# Designing an antibody Fv against the KH-like domain of Der

The target was the KH-like domain of the GTPase Der from Acinetobacter baumannii: LKVSPAKLTQILNDATDQHQPPTVQGRRIKMRYAHMGGQNPPTIVIHGNKVDKTPADYRRYLENVFRKVYKLEGTPVKIEFKTSE

The starting Fv, with each chain numbered sequentially: VH: EVQLVQSGAEVKKPGASVKVSCKASGYYIVIFATHWVRQAPGQGLEWIGGIDLLYDTTKYRQKFQGRVTMTADTSTSTVYMELSSLRSEDTAVYYCARLKLSSDPDSHVPFFDVWGQGTLVTVSS VL: DVQVTQSPSSLSASVGDRVTITCRSSQSLLDSNGKNYLSWYLHKPGKAPQLLIYEASKRASGVPDRFSGSGSGTDFTLTISSLQPEDFATYYCMQSYELPYTFGQGTKVEIK

This is the structural model for those sequences.
């Protein structure tokens, strides 16, 4: 709970702007916003459309982004996806 | 509102060093790499190198290898370029630029979408 | 290193003219996915360079539609369909296919 949803969503927007989520089996993955989930490990919950279909390599990209922004080297960062529908 | 603001003009003697700053606003410098390009008087644009904080890499054009160092301070959203052993031919305007990758489905085509205003470095005896 | 060469080095034109600038690369800039690693920039003295075109043909945000890019592989063209007073500047192509990134020598567009 150290990071506001607004800041996490700004980081998410930059990350997806630099490297857009892929289309998977004709499915559009749209990441809308983020917030903190848990603390141990640090967990970031990403809400959007079809986000549960996010490939493992793109998940690792996002984990690296948040780890680097918050200087969590050597700490697992967990991403949880919540589909809006 | 994405903006890069550079430090002011510098006058240096041959053999000295210069450190130019580039402060980013409106985005996270961890996510978008920062590159440096210069233009000597009457010359075209010349790529110097870049720093990528997401992957902890720096890349320098060979002619600058050993004389250039790029660093960053993420807490102030600032990237630095230091050029040492200055010569008169290093007189130029130095630009920082944000490296953007194309987001068309699987493309990773690099280009510079946002530039700093430039920093004139003059090297004279 | 990949070399890119622009033509012409300079030109004089009037407001309303159609202007064409070419950029030729010493090797192909086309990747296996059909993408060209070529961008175009506008530069005025005392100002920051400005991105015009990326991926050879895609217009950057906020760039007027009188600017268009075309070409593939080794030969690329920037076209200004109707030159405006603010378009008098030096234009650069850049290849980003491999390091070091390299710019053309520039094309200065002057008012006639």
């Amino acid at each position: 709970l150290k990071v506001s949803p607004a800041k996490l969503t700004q980081i998410l927007n930059d990350a997806t702007d630099q490297h857009q989520p892929p289309t998977v089996q004709g499915r559009r993955i749209k990441m809308r916003y983020a917030h903190m989930g848990g603390q141990n490990p640090p967990t970031i919950v990403i809400h959007g459309n079809k986000v549960d279909k996010t490939p493992a390599d793109y998940r690792r990209y996002l984990e690296n982004v948040f780890r680097k922004v918050y200087k969590l080297e050597g700490t697992p960062v967990k991403i949880e996806f919540k589909t809006s529908e | 509102e994405v903006q890069l603001v550079q430090s002011g003009a510098e006058v240096k003697k041959p053999g000295a060093s210069v450190k130019v700053s580039c402060k980013a606003s409106g985005y996270y410098i961890v996510i978008f790499a920062t590159h440096w390009v210069r233009q000597a008087p009457g010359q075209g644009l010349e790529w110097i190198g870049g720093i990528d904080l997401l992957y902890d890499t720096t890349k320098y054009r060979q002619k600058f290898q050993g004389r250039v160092t790029m660093t960053a301070d993420t807490s102030t959203s600032t990237v630095y370029m230091e050029l040492s052993s200055l010569r008169s031919e290093d007189t130029a305007v130095y630009y920082c630029a944000r490296l953007k990758l194309s987001s068309d489905p699987d493309s990773h085509v690099p280009f510079f979408d946002v530039w700093g205003q430039g920093t004139l470095v003059t090297v004279s005896s | 290193d990949v070399q890119v060469t622009q033509s012409p080095s300079s030109l004089s034109a009037s407001v309303g003219d159609r202007v064409t600038i070419t950029c030729r690369s010493s090797q192909s800039l086309l990747d296996s996915n059909g993408k060209n690693y070529l961008s175009w920039y506008l530069h005025k003295p005392g100002k920051a360079p400005q991105l015009l075109i990326y991926e050879a043909s895609k217009r950057a945000s906020g760039v007027p539609d009188r600017f268009s890019g075309s070409g593939s592989g080794t030969d690329f063209t920037l076209t200004i369909s109707s030159l405006q007073p603010e378009d008098f500047a030096t234009y650069y192509c850049m290849q980003s296919y491999e390091l070091p990134y390299t710019f053309g020598q520039g094309t200065k567009v002057e008012i006639k």

All structures and binding effects described here were predicted by computation, and none was measured in an experiment.

1. The first candidate, F to K at position 32 and L to D at position 53 of VH, was predicted to be neutral. VH F32 had rested against target D14, D17 and Q18; lysine kept the Q18 contact and formed salt bridges with the aspartates. VH D53 added a backbone hydrogen bond to target K68. These polar bonds may only have offset the lost aromatic packing, and the starting design was kept.

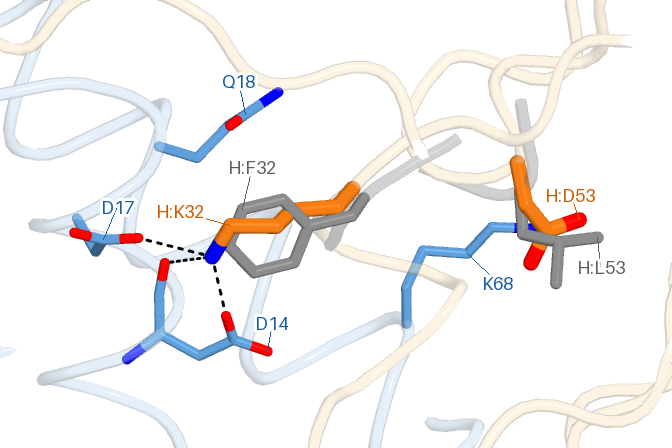
VH F to K at position 32 and L to D at position 53, with old side chains gray, new ones orange, and target D14, D17, Q18 and K68 blue. Here and below, any dashes link polar atoms that lie close in one sampled model; a bond that most other predictions lack is treated as absent in the text.

2. Changing D to N at position 52 and L to N at position 101 of VH also left predicted binding about level. Neither residue at VH 52 touched the target consistently. VH N101 kept the backbone hydrogen bond to target Q18 but gave up leucine's packing, at no evident net cost.

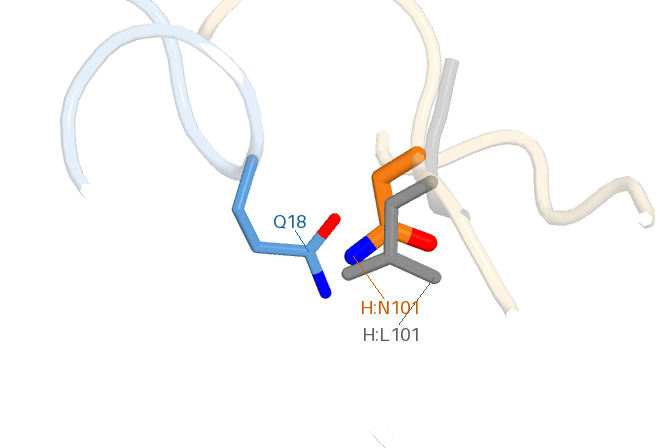
VH L to N at position 101, beside target Q18.

3. With L to D at position 101 and S to P at position 103 of VH, the candidate was predicted to bind worse. VH P103 gained contact with target Q20, but VH D101 no longer packed against Q18, and VH L99 lost its backbone bond to that glutamine. An added negative charge may have been unwelcome near target D17.

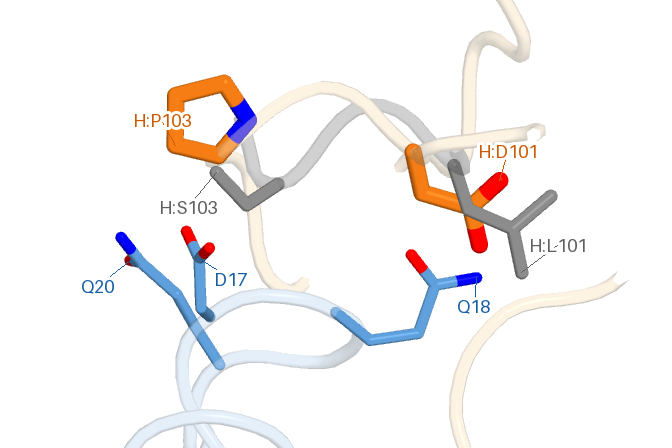
VH L to D at position 101 and S to P at position 103, with target D17, Q18 and Q20.

4. The VH replacements I to V at position 31 and K to R at position 100 made no real predicted difference. Arginine preserved the salt bridge to target D17. The shorter valine lost target A15 and V65, perhaps offset by a new hydrogen bond from VH S103 to target Q20.

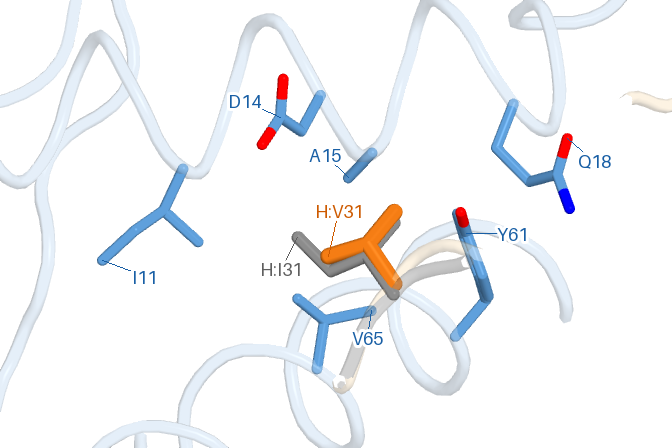
VH I to V at position 31, among target I11, D14, A15, Q18, Y61 and V65.

5. Combining V to L at position 30 with I to Y at position 31 of VH brought a large predicted loss. VH V30 had touched target K68 and V69, while VH I31 sat among the helical residues D14, A15, Q18 and V65. The candidate could not be placed reliably on the target, so crowding by the larger side chains was only a plausible explanation.

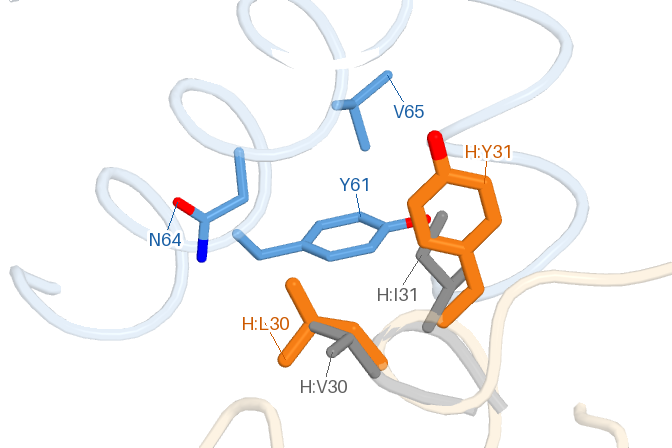
VH V to L at position 30 and I to Y at position 31, with the old binder overlaid on the new pose near target Y61, N64 and V65.

6. A candidate carrying A to G at position 33 and H to R at position 108 of VH came out ahead in the prediction and became the best design so far. VH R108 kept histidine's packing against target H19 and added a hydrogen bond, while VH G33 merely grazed target Q18. Arginine's long reach offered a possible explanation, although neither replacement was tested alone.

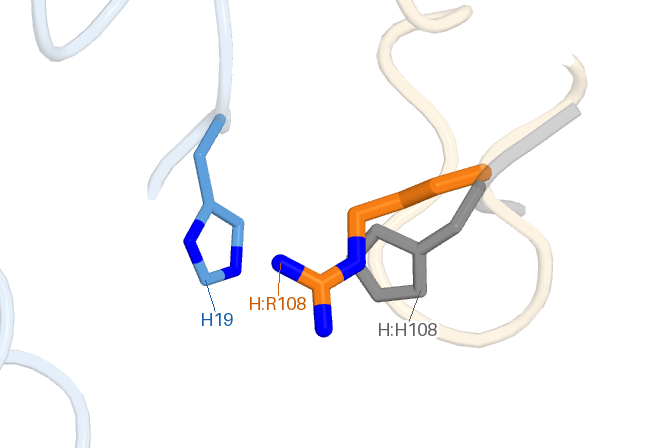
VH H to R at position 108, beside target H19.

7. Next, Y to S at position 28 and V to E at position 30 of VH were predicted to be strongly deleterious. Serine retained the backbone bond to target D14 but lost the ring's contacts with Q10, I11 and V69. VH E30 gained a salt bridge to target K71, which apparently could not make up for uncovering that largely hydrophobic patch.

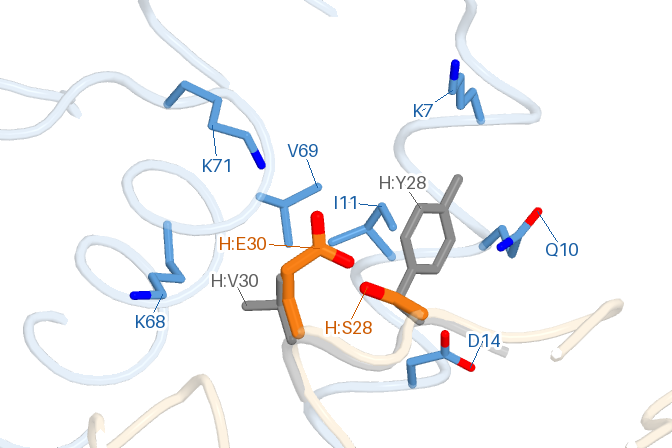
VH Y to S at position 28 and V to E at position 30, with target Q10, I11, D14, K68, V69 and K71.

8. Pairing P to D at position 105 with R to H at position 108 of VH was predicted to be neutral, and neither was kept. VH 105 exchanged packing against target P22 for a faint contact with T23, and VH 108 lost its hydrogen bond to target H19. New contacts from VH S103 to target Q18 and H19 may have compensated.

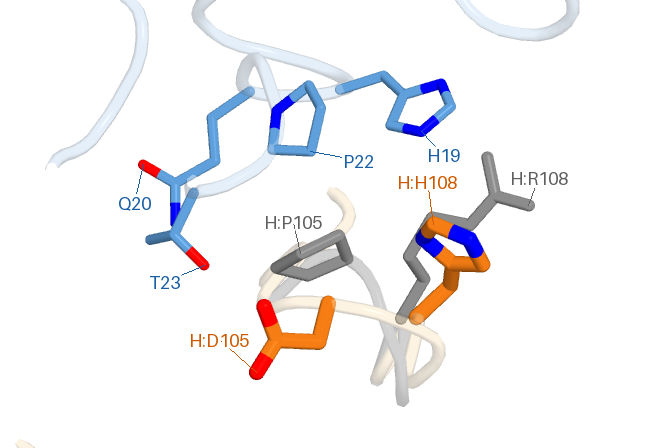
VH P to D at position 105 and R to H at position 108, with target H19, Q20, P22 and T23.

9. At the same VH sites, P to I at position 105 and R to T at position 108 came out behind in the prediction. Isoleucine lay against target Y58 and Y61 instead of P22, and threonine touched H19 without hydrogen bonding. VH S103 also lost its packing against target Q20, suggesting a poorer fit along this target loop.

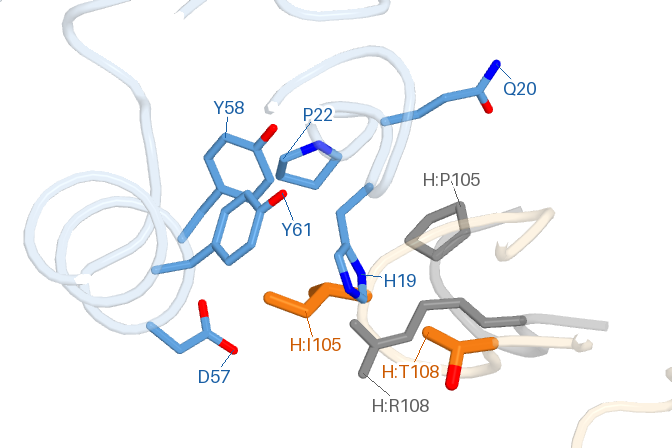
VH P to I at position 105 and R to T at position 108, with target H19, Q20, P22, Y58 and Y61.

10. Introducing F to H at position 32 and L to Q at position 99 of VH made binding less likely, by the model. Histidine hydrogen-bonded to target D14 and Q18 but lost phenylalanine's packing against D14 and D17. VH Q99 lacked the backbone bond to target Q18. The new bonds, which must compete with water, probably did not repay those losses.

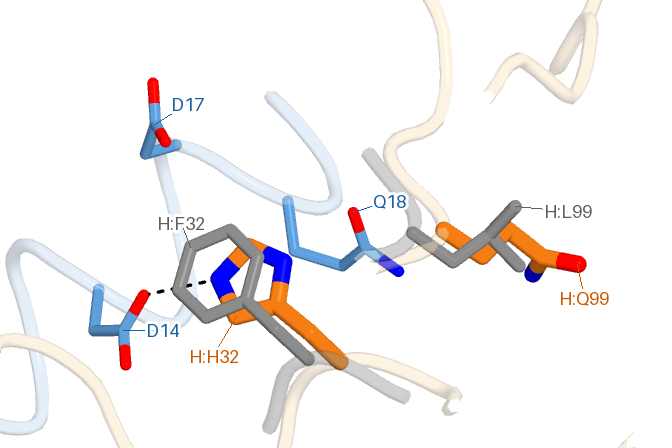
VH F to H at position 32 and L to Q at position 99, with target D14, D17 and Q18.

11. The VH replacements S to P at position 103 and R to P at position 108 gave a predicted loss. VH P103 touched target Q20 as serine had, but VH P108 lost steady contact with the target. Proline has neither arginine's reach nor its hydrogen-bond donors, so leaving target H19 was the likelier cause.

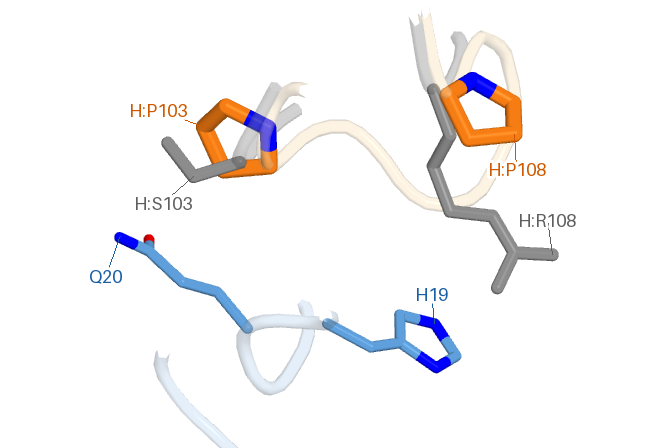
VH S to P at position 103 and R to P at position 108, beside target H19 and Q20.

12. With L to W at position 54 and D to E at position 56 of VH, the candidate was predicted to bind far worse. Tryptophan still touched target Y61, N64, V65 and K68, and glutamate kept the K68 salt bridge, though near the like-charged E73. VH L99 also lost its bond to target Q18. Added bulk may have shifted the binder, but the contacts did not fully explain so large an effect.

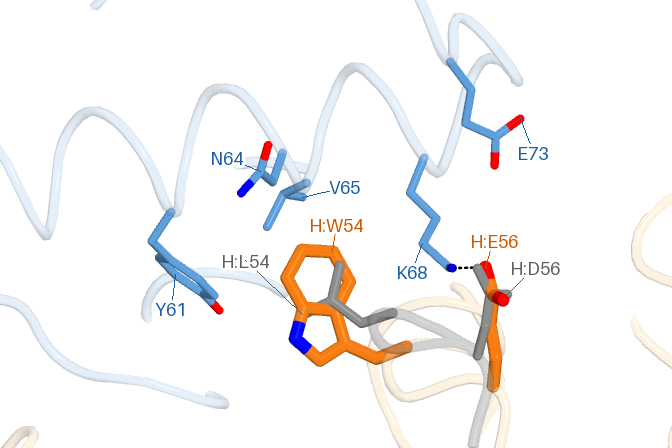
VH L to W at position 54 and D to E at position 56, with target Y61, N64, V65, K68 and E73.

13. Changing Y to H at position 28 and S to P at position 103 of VH produced a predicted gain, and both were carried forward. The smaller ring lost target Q10 but still covered I11 and V69. VH P103 added a backbone hydrogen bond to target Q20, and proline may have steadied the binder's loop. It had also appeared in candidates 3 and 11, however, so it did not guarantee an improvement.

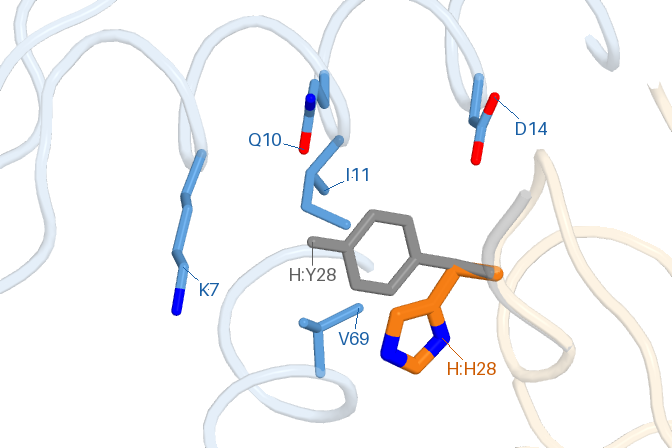
VH Y to H at position 28, among target K7, Q10, I11, D14 and V69.

14. A candidate with H to Y at position 28 and I to V at position 31 of VH fell behind the best design so far in the prediction. Tyrosine regained target Q10, valine lost I11, A15 and V65, and VH P103 lost its bond to target Q20. Valine had been tolerated in candidate 4, which hinted, without proof, that histidine was preferable at VH 28.

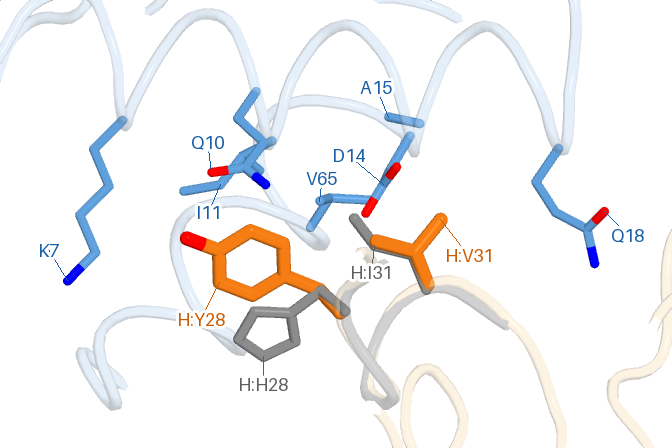
VH H to Y at position 28 and I to V at position 31, with target Q10, I11, D14, A15, Q18 and V65.

15. Together, G to P at position 33 of VH and Y to H at position 37 of VL were predicted to be slightly beneficial, making this the best design so far. VH P33 only brushed target Q18, VL 37 had no lasting target contact before or after, and VH P103 lost its bond to target Q20. The contacts did not explain the gain.

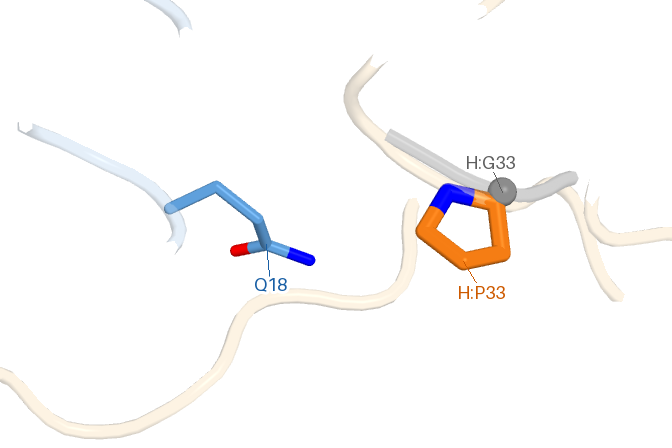
VH G to P at position 33, near target Q18.

16. The combination of K to N at position 100 and P to H at position 103 of VH came out far behind in the prediction. VH H103 made hydrogen bonds to target R28 and the Q20 backbone. Meanwhile, the short, neutral VH N100 could not reproduce lysine's salt bridge to target D17, a loss that probably outweighed the additions.

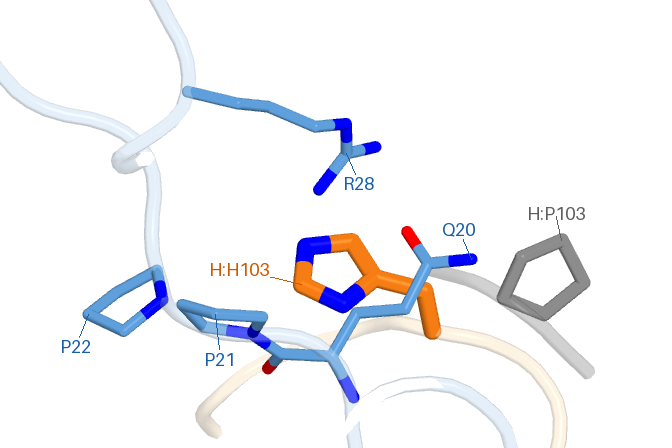
VH P to H at position 103, with target Q20, P21, P22 and R28.

17. Making H to Y at position 28 and R to P at position 108 of VH was predicted to be deleterious. Tyrosine again reached target Q10, while proline again surrendered the packing and hydrogen bond to H19. This echoed candidate 11, although either replacement could have contributed.

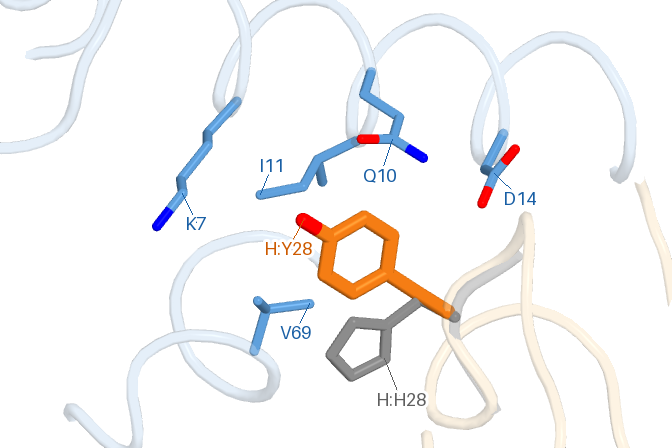
VH H to Y at position 28, among target K7, Q10, I11, D14 and V69.

18. With P to G at position 33 and P to D at position 105 of VH, predicted binding was essentially unchanged, and the prolines stayed. Glycine lost only a marginal contact with target Q18. Aspartate traded packing against target P22 for a hydrogen bond to T23 and a salt bridge to R28, apparently a roughly even exchange.

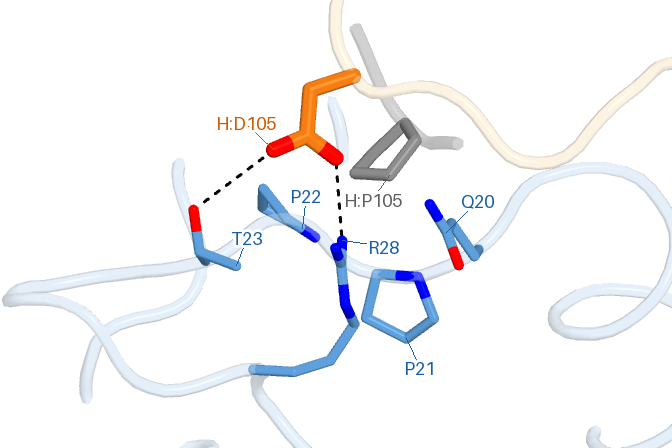
VH P to D at position 105, with target Q20, P21, P22, T23 and R28.

19. The VH replacements K to S at position 100 and L to D at position 101 left the candidate much less likely to bind, by the model. The salt bridge to target D17 vanished, as did leucine's packing against Q18. Removing a positive charge and adding a negative one probably suited this acidic helix poorly, consistent with candidates 3 and 16.

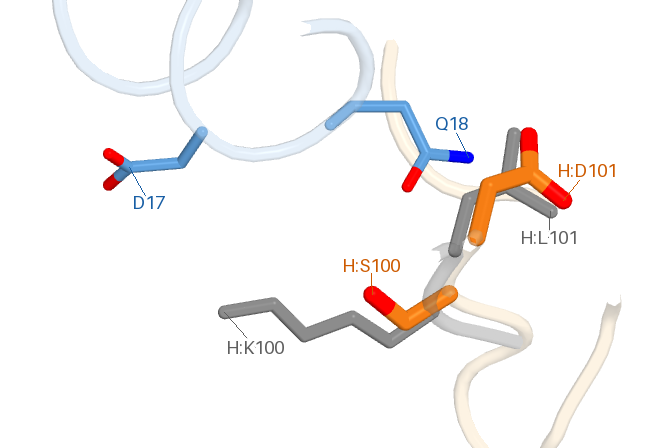
VH K to S at position 100 and L to D at position 101, beside target D17 and Q18.

The overall best was candidate 15, which carried VH H28, P33, P103 and R108 together with VL H37. Its interface was modelled with confidence, and it was predicted to bind far better than the starting design.

Its sequence was: VH: EVQLVQSGAEVKKPGASVKVSCKASGYHIVIFPTHWVRQAPGQGLEWIGGIDLLYDTTKYRQKFQGRVTMTADTSTSTVYMELSSLRSEDTAVYYCARLKLSPDPDSRVPFFDVWGQGTLVTVSS VL: DVQVTQSPSSLSASVGDRVTITCRSSQSLLDSNGKNHLSWYLHKPGKAPQLLIYEASKRASGVPDRFSGSGSGTDFTLTISSLQPEDFATYYCMQSYELPYTFGQGTKVEIK

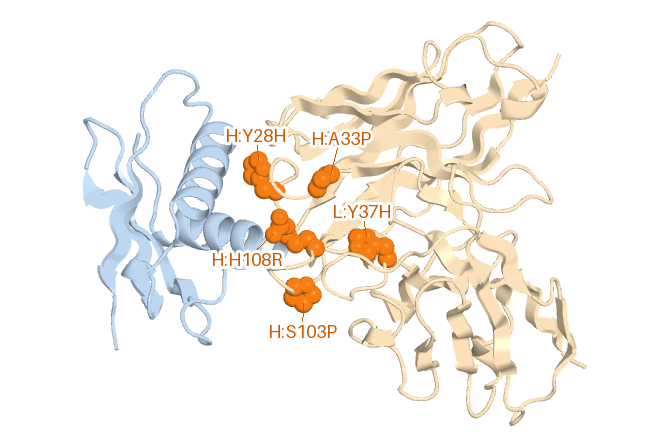
The whole final complex, with the target pale blue, the binder pale orange and side chains that differ from the start shown as orange spheres.

Against this target, the predictions favored an interface carried by VH, although paired replacements left each individual preference an inference. On the target helices, they favored a ring at VH 28, preferably histidine, over I11 and V69, and moderately sized aliphatic side chains at VH 30, 31 and 54. Phenylalanine at VH 32 covered target D14, D17 and Q18, with lysine also tolerated, and aspartate at VH 56 paired with target K68. Lysine or arginine suited VH 100 opposite target D17, while the backbones of VH 99 and 101 bonded to target Q18.

Along the target loop, the favored design placed VH R108 against H19, VH P103 against Q20 and VH P105 against P22, with aspartate an acceptable alternative at VH 105. The predictions disfavored candidates that added bulk at VH 30, 31 or 54, removed the ring at VH 28 or the positive charge at VH 100, or placed aspartate at VH 101 or proline at VH 108. New polar bonds elsewhere did not rescue such candidates.